Biochemist: How does a small helical binder cover a surface where greasy side chains lie among charges and exposed backbone groups that water already satisfies? The target is an Lrp/AsnC family transcriptional regulator from Actinomycetes.

Target sequence: MATIERLSDLDRQILALLQQDGRRSFADIGREVGLSTPAVKRHVDKLEAAGVIRGYTAVVDASRLGLGFEAIAEVYCADRTAPHDVLASVEGIPEVVSAVTVSGEPDAVLRVQVDDVRHLERLIETLRRRPNVVRTRTMIVLSVLVDRPTALPN

Starting binder: SPDEEEFRENFEDFLEAVENGDFDLAHDLFNKLMALYQGFRDNGREAFPSEMYKAVKLMARIIDGLQ

Here is the predicted structure of the unmutated complex.
Amino acid sequence: MATIERLSDLDRQILALLQQDGRRSFADIGREVGLSTPAVKRHVDKLEAAGVIRGYTAVVDASRLGLGFEAIAEVYCADRTAPHDVLASVEGIPEVVSAVTVSGEPDAVLRVQVDDVRHLERLIETLRRRPNVVRTRTMIVLSVLVDRPTALPN
Amino acid sequence: SPDEEEFRENFEDFLEAVENGDFDLAHDLFNKLMALYQGFRDNGREAFPSEMYKAVKLMARIIDGLQ
């Protein structure tokens, strides 16, 4: 029998504040949630040790770097034996910012960010030259309607 | 407006370039269409959604036809 496990209200509030701003001080967090700075640190340390917080990073606006083109590429492989073969197909292609294997007709779905449509075409040609890739299907993103952090349970 | 008229002209030229198989020109025109469209959306304007949808579908088919 599975037990439903939920975040404490306090841990959820701490996580939400860090999701908004990962550089927020523990003192500021403590003021918001009603804890001392050392108490916040203990909560954060436990969340990190448990792997709930996997790390901290900068969120970069790709369009301000000239990478305003986004596409989704479906990849069809000749041999569906392992996810590692798909990973090898995208290795060394930094424009691929996300890659997942799926249960649908394609073997993988990639999210790519490039500077223009000629760059996109070159990237798709690179994918097609991989030994295990037999076909691709491209969808150019018109708009990103939602892009937000993980919804915290409870 | 001038940017909406520019879009219409570039869209007609894009369709013609695709029909004629001038894919170098089609690439350049598509880049212009996307930049104009993104500008409309950045300013809260819903301009040319059907045309842009057609343009992205045509461009995607061109890219995929190189398989």
């Amino acid at each position: 029998m599975a037990t439903i496990e939920r975040l404490s209200d306090l841990d959820r509030q701490i996580l939400a504040l860090l999701q908004q701003d990962g550089r927020r001080s523990f003192a500021d967090i403590g003021r918001e949630v009603g804890l001392s700075t050392p108490a916040v640190k203990r909560h954060v340390d436990k969340l990190e040790a448990a792997g709930v917080i996997r790390g901290y990073t900068a969120v970069v606006d790709a369009s301000r770097l000239g990478l305003g083109f986004e596409a989704i590429a479906e990849v069809y492989c000749a041999d569906r034996t392992a996810p590692h073969d798909v990973l090898a197909s995208v290795e060394g292609i930094p424009e691929v910012v996300s890659a997942v294997t799926v249960s649908g007709e394609p073997d993988a779905v990639l999210r790519v960010q490039v500077d223009d449509v000629r760059h996109l075409e070159r990237l798709i040609e690179t994918l097609r030259r991989r030994p295990n890739v037999v076909r691709t299907r491209t969808m150019i993103v018109l708009s990103v309607l939602v892009d937000r952090p993980t919804a915290l349970p409870n | 407006s001038p940017d909406e008229e520019e879009f219409r002209e570039n869209f007609e030229d894009f369709l013609e370039a695709v029909e004629n198989g001038d894919f170098d020109l089609a690439h350049d025109l598509f880049n212009k269409l996307m930049a104009l469209y993104q500008g409309f959306r950045d300013n809260g304007r819903e301009a040319f959604p059907s045309e842009m949808y057609k343009a992205v579908k045509l461009m995607a088919r061109i890219i995929d036809g190189l398989q």

Structural biologist: It has to bury the greasy patches while offering polar groups new partners. All structures and outcomes here come from comparing computed models of the interface, not from measurement. Residues numbered up to 67 are the binder's; every higher number belongs to the target.

Biochemist: With the starting binder as the parent sequence, what does R41Y/L66M do?

Structural biologist: It is predicted to impair binding severely. In the parent, Arg41 on helix 2 hydrogen-bonds to the target's Ser143, while loop residue Leu66 has no lasting contact. The mutant cannot be placed reliably, and neither mutation can be blamed alone.

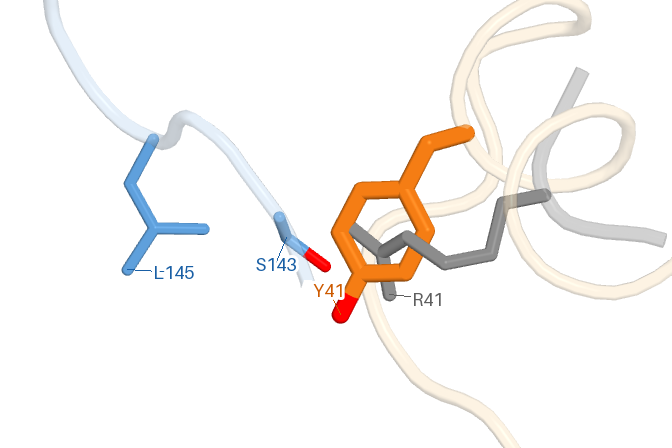
R41Y near target Ser143 and Leu145, with the old side chain gray, the new one orange and target residues blue. Throughout, dashed lines are the polar contacts of just the one model drawn; the text follows the consensus of the predictions, so the two can differ.

Biochemist: And P2D/H27K?

Structural biologist: This pair is predicted to impair binding. Pro2 on helix 1 makes no stable contact, whereas His27 on helix 2 rests against the target's Val117 and Arg118 and hydrogen-bonds to Glu121. The mutant's docking is uncertain, so contacts cannot explain the loss.

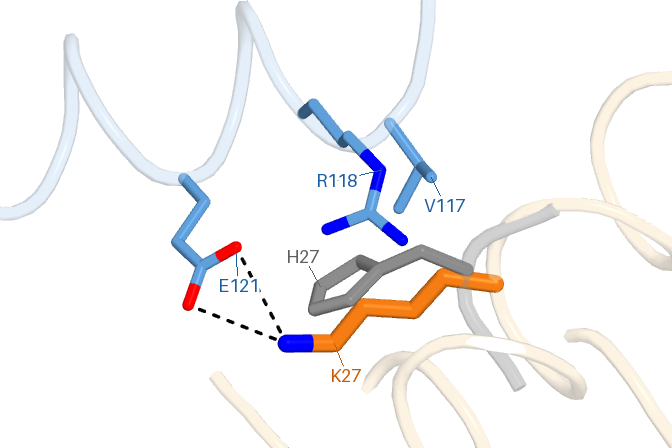
H27K beside target Val117, Arg118 and Glu121.

Biochemist: What about L66K/Q67R?

Structural biologist: Predicted binding is essentially unchanged, so the parent stays. In the binder's tail, Lys66 gains a salt bridge to Glu121 and a backbone hydrogen bond to Arg128. Arg67 trades glutamine's contacts with Arg135 and Thr136 for a hydrogen bond to the Val134 backbone. Gains and losses may cancel.

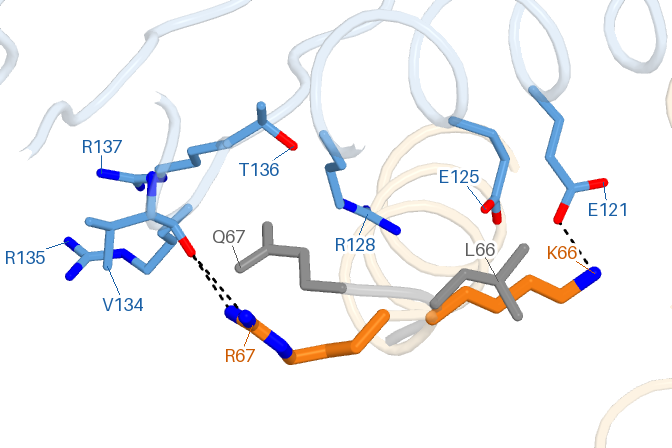
L66K/Q67R with target Glu121, Arg128, Val134, Arg135 and Thr136.

Biochemist: How does H27L/Q38K fare?

Structural biologist: It is predicted to leave binding much the same and is not kept. Leu27 still lies against Val117 and Arg118 but cannot hydrogen-bond to Glu121. Lys38 on helix 2 preserves glutamine's bond to the Gly68 backbone. Elsewhere, Met52 gains contact with Leu142, while Ile63 loses Glu121 and Arg128.

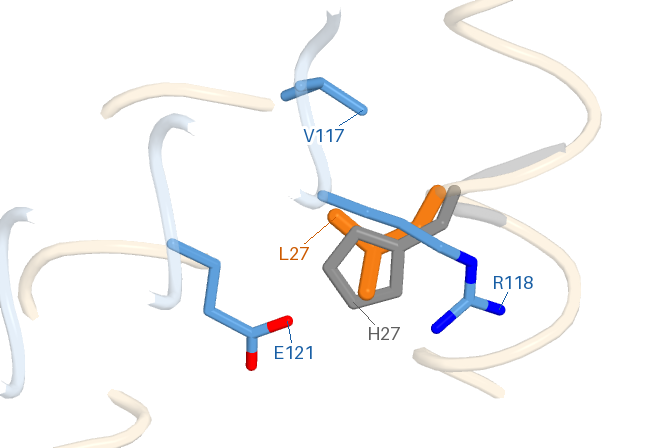
H27L beside target Val117, Arg118 and Glu121.

Biochemist: What does D64Q do?

Structural biologist: That mutation is predicted to impair binding greatly. Asp64 on helix 3 lies against the target's strand at Arg137 and Thr138, hydrogen-bonding to both the backbone and side chain of Thr138. Glutamine gives no dependable docking; being longer and neutral, it probably cannot reproduce that arrangement.

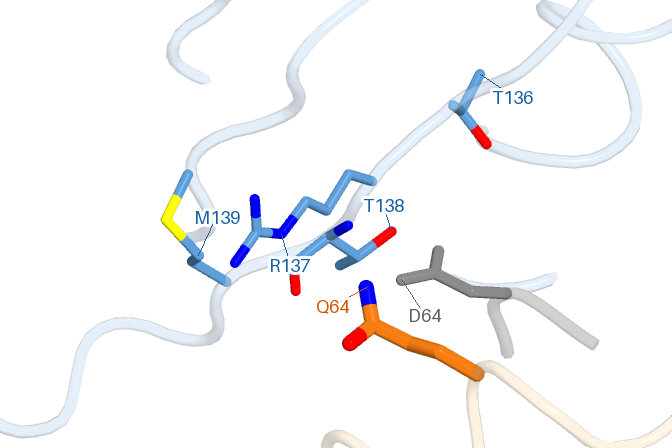
D64Q laid onto the parent's pose, with target Thr136, Arg137, Thr138 and Met139.

Biochemist: And I63K/Q67M?

Structural biologist: The prediction is sharply impaired binding, with no trustworthy placement. Ile63 on helix 3 nestles against Leu120, Glu121 and Ile124 of the target's helix, and Gln67 hydrogen-bonds to Thr136. Burying a charge could be costly, though methionine also removes a polar side chain.

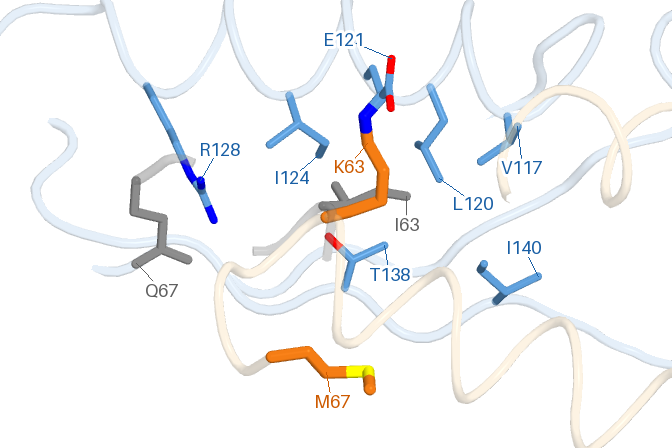
I63K/Q67M with target Leu120, Glu121, Ile124 and Arg128.

Biochemist: What happens with R41E/V56L?

Structural biologist: Together they are predicted to impair binding heavily, leaving the complex uncertain. Arg41 bonds to Ser143 in the parent, and Val56 on helix 3 fits against Ile140 and Leu142. The charge reversal, leucine's extra bulk, or both might be responsible.

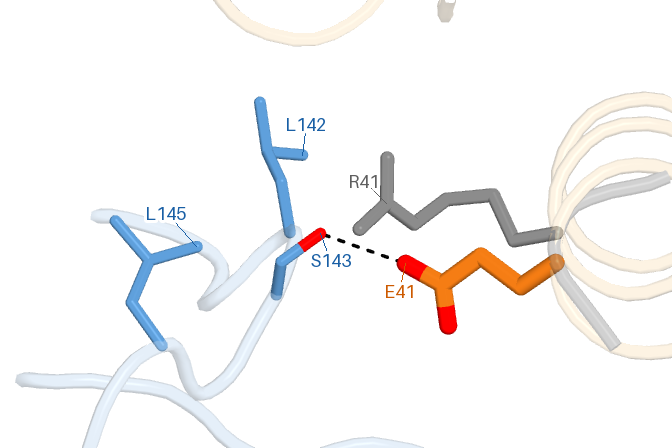
R41E near target Leu142, Ser143 and Leu145.

Biochemist: And D28I?

Structural biologist: Binding is predicted to hold steady, and the parent is retained. Asp28 on helix 2 forms a salt bridge with Arg118, while isoleucine finds no lasting partner. The bridge may be dispensable because the binder's Asp24 also pairs with that arginine.

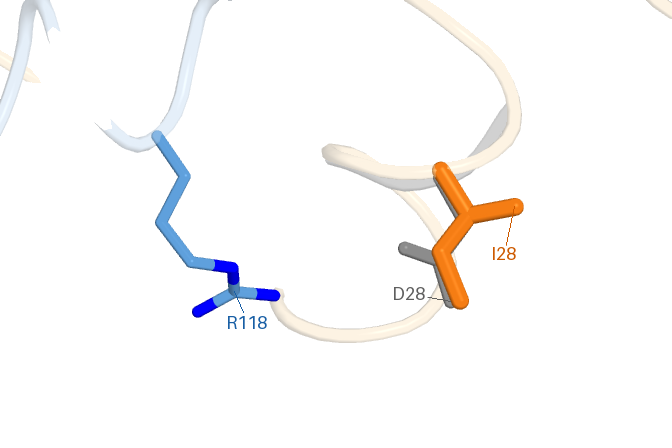
D28I beside target Arg118.

Biochemist: What about I63R/Q67D?

Structural biologist: This mutant is predicted to impair binding severely and has no convincing placement. A charge again replaces the isoleucine facing Leu120 and Ile124, suggesting that this patch prefers hydrocarbon. Replacing Gln67 beside Thr136 may contribute too.

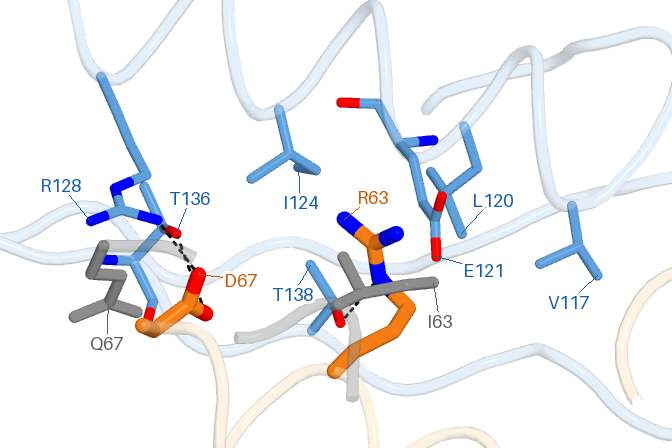
I63R/Q67D with target Leu120, Ile124, Arg128 and Thr136.

Biochemist: How does M34Y/Y53K compare?

Structural biologist: It is predicted to improve binding and becomes the parent sequence. Met34 on helix 2 touched only Phe69; Tyr34 also reaches Ile140 and hydrogen-bonds to the Val141 backbone. A ring tipped with a hydroxyl plausibly suits this mixed surface. On helix 3, Lys53 lies against Leu142, which Tyr53 only grazed. Asn31 also gains packing against Val117, and Met52 against Leu142. The credit belongs to the pair.

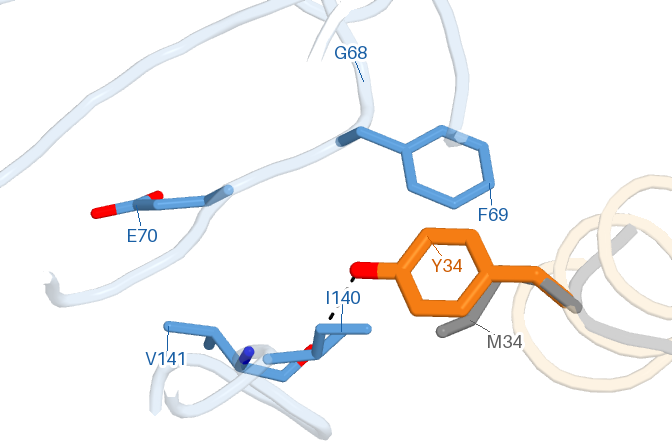
M34Y with target Phe69, Ile140 and Val141.

Biochemist: On that parent, what does D64T do?

Structural biologist: It is predicted to impair binding. Thr64 touches Thr138 and Ile140 but loses aspartate's hydrogen bonds to Thr138 and the salt bridge it makes with Arg128 in this parent. The binder shifts, with Tyr37 and Arg41 bonding to the Leu142 backbone, apparently without making up the loss.

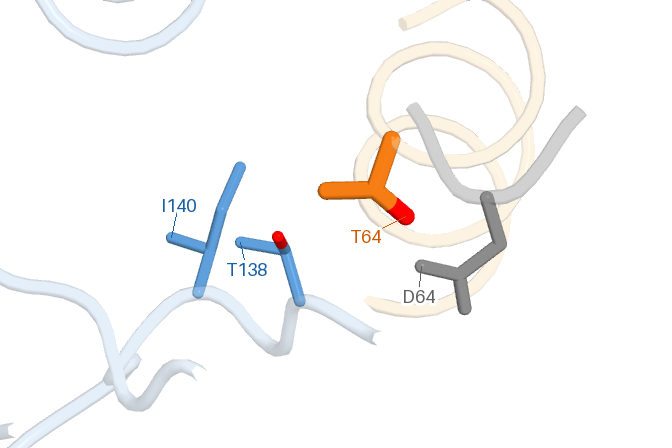
D64T with target Thr138 and Ile140, the old binder laid onto the new pose.

Biochemist: And Y37I?

Structural biologist: Predicted binding is impaired. Tyr37 on helix 2 only brushes Leu142, and isoleucine makes no persistent contact. Arg41 and Asp64 even gain hydrogen bonds, so the contacts don't explain this result.

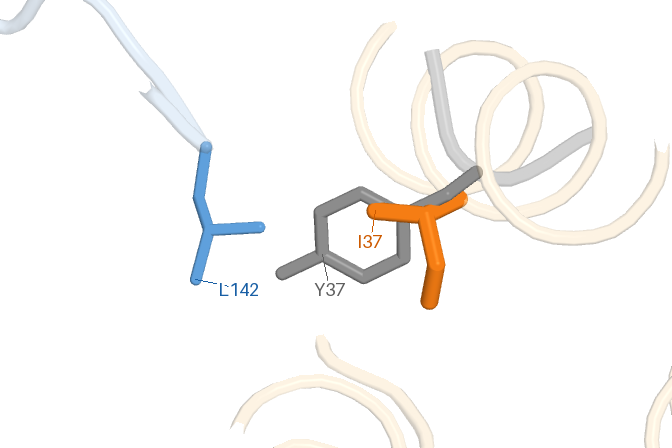
Y37I near target Leu142.

Biochemist: What does I63Y do?

Structural biologist: Tyrosine is predicted to impair binding greatly, leaving no reliable docking. Here the change at position 63 is isolated. The space against Leu120 and Ile124 probably fits compact, branched isoleucine better than a broad ring.

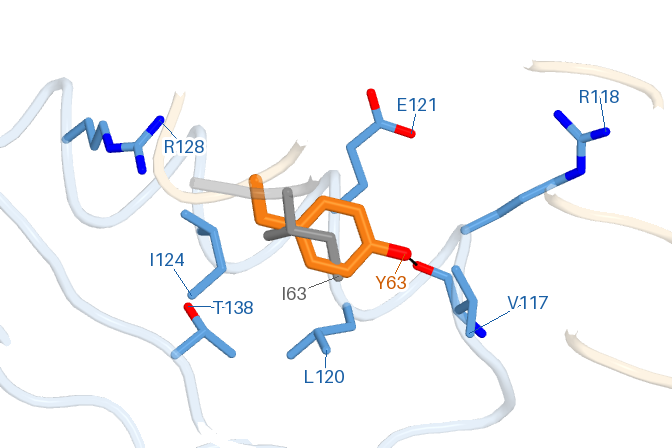
I63Y among target Val117, Leu120, Glu121 and Ile124.

Biochemist: And I63H?

Structural biologist: It too is predicted to impair binding severely, with the placement unresolved. Histidine is smaller than tyrosine but still flat and polar, so both shape and hydrophobicity seem to matter against Leu120 and Ile124.

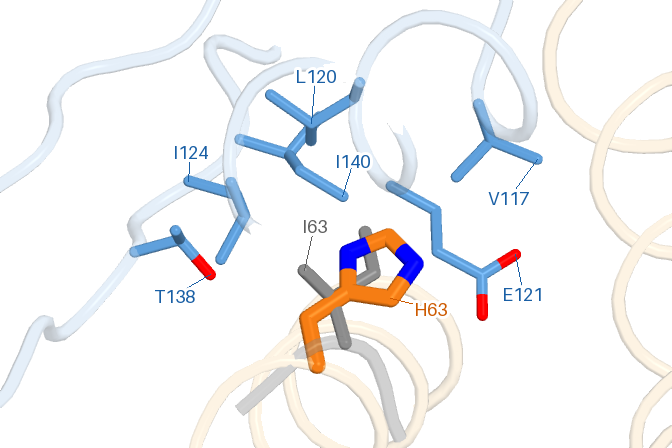
I63H among target Leu120, Ile124, Thr138 and Ile140.

Biochemist: What about H27K alone?

Structural biologist: This is predicted to improve binding and is carried forward. Lys27 keeps the packing against Val117 and Arg118 and replaces histidine's hydrogen bond to Glu121 with a salt bridge, which apparently outweighs the like charge of nearby Arg118. The earlier loss with P2D/H27K could reflect either P2D or the different parent.

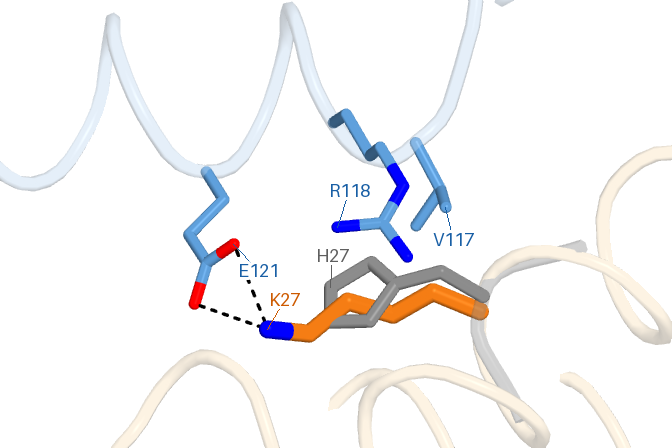
H27K with target Val117, Arg118 and Glu121.

Biochemist: And A60Q?

Structural biologist: It is predicted to impair binding. Ala60 on helix 3 just skims Thr138 and Ile140. Glutamine presses against both and Met139, and hydrogen-bonds to the Ile140 backbone, but Met52 and Lys53 lose Leu142. Its bulk may disturb the seating of the helix.

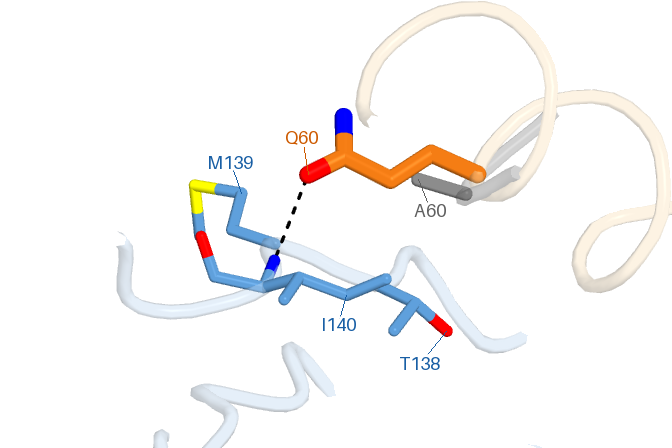
A60Q beside target Thr138, Met139 and Ile140.

Biochemist: Which sequence ranks highest overall?

Structural biologist: The one carrying H27K/M34Y/Y53K, predicted to bind far better than the start, with a confidently modelled interface.

Final binder: SPDEEEFRENFEDFLEAVENGDFDLAKDLFNKLYALYQGFRDNGREAFPSEMKKAVKLMARIIDGLQ

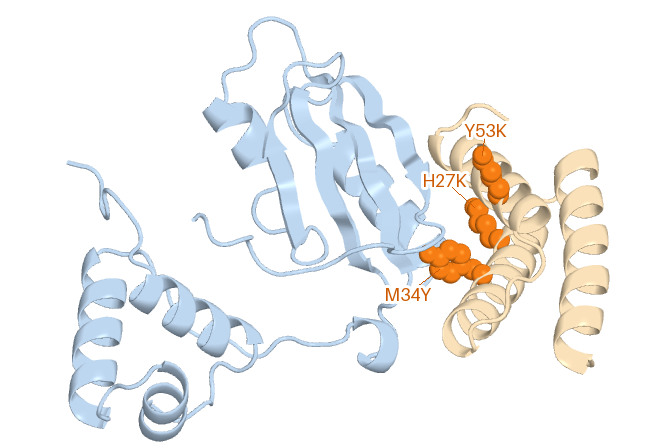
The whole final complex, target pale blue and binder pale orange, with side chains that differ from the start as orange spheres.

Biochemist: So what does this target want from a binder?

Structural biologist: The predictions favor a hydrophobic face across helices 2 and 3. The binder's Phe30, Val56 and Met59 together cover the target's Phe69, Val117, Ile140 and Leu142, while Ile63 fits against Leu120 and Ile124. Tyr34 and Lys53, favored as a pair, extend that face.

Around it, they favor well-placed polar groups: a short carboxylate at 64 for Thr138 and Arg128, and lysine at 27 for Glu121. Asp24 pairs with Arg118, and Asn31 and Gln38 bond to the target's backbone. Position 28 and the tail tolerate some change.

They disfavor charged or aromatic residues at 63, glutamine or threonine at 64, glutamine's bulk at 60 and isoleucine at 37. Replacing Arg41 also looks risky, although it only changes alongside other mutations.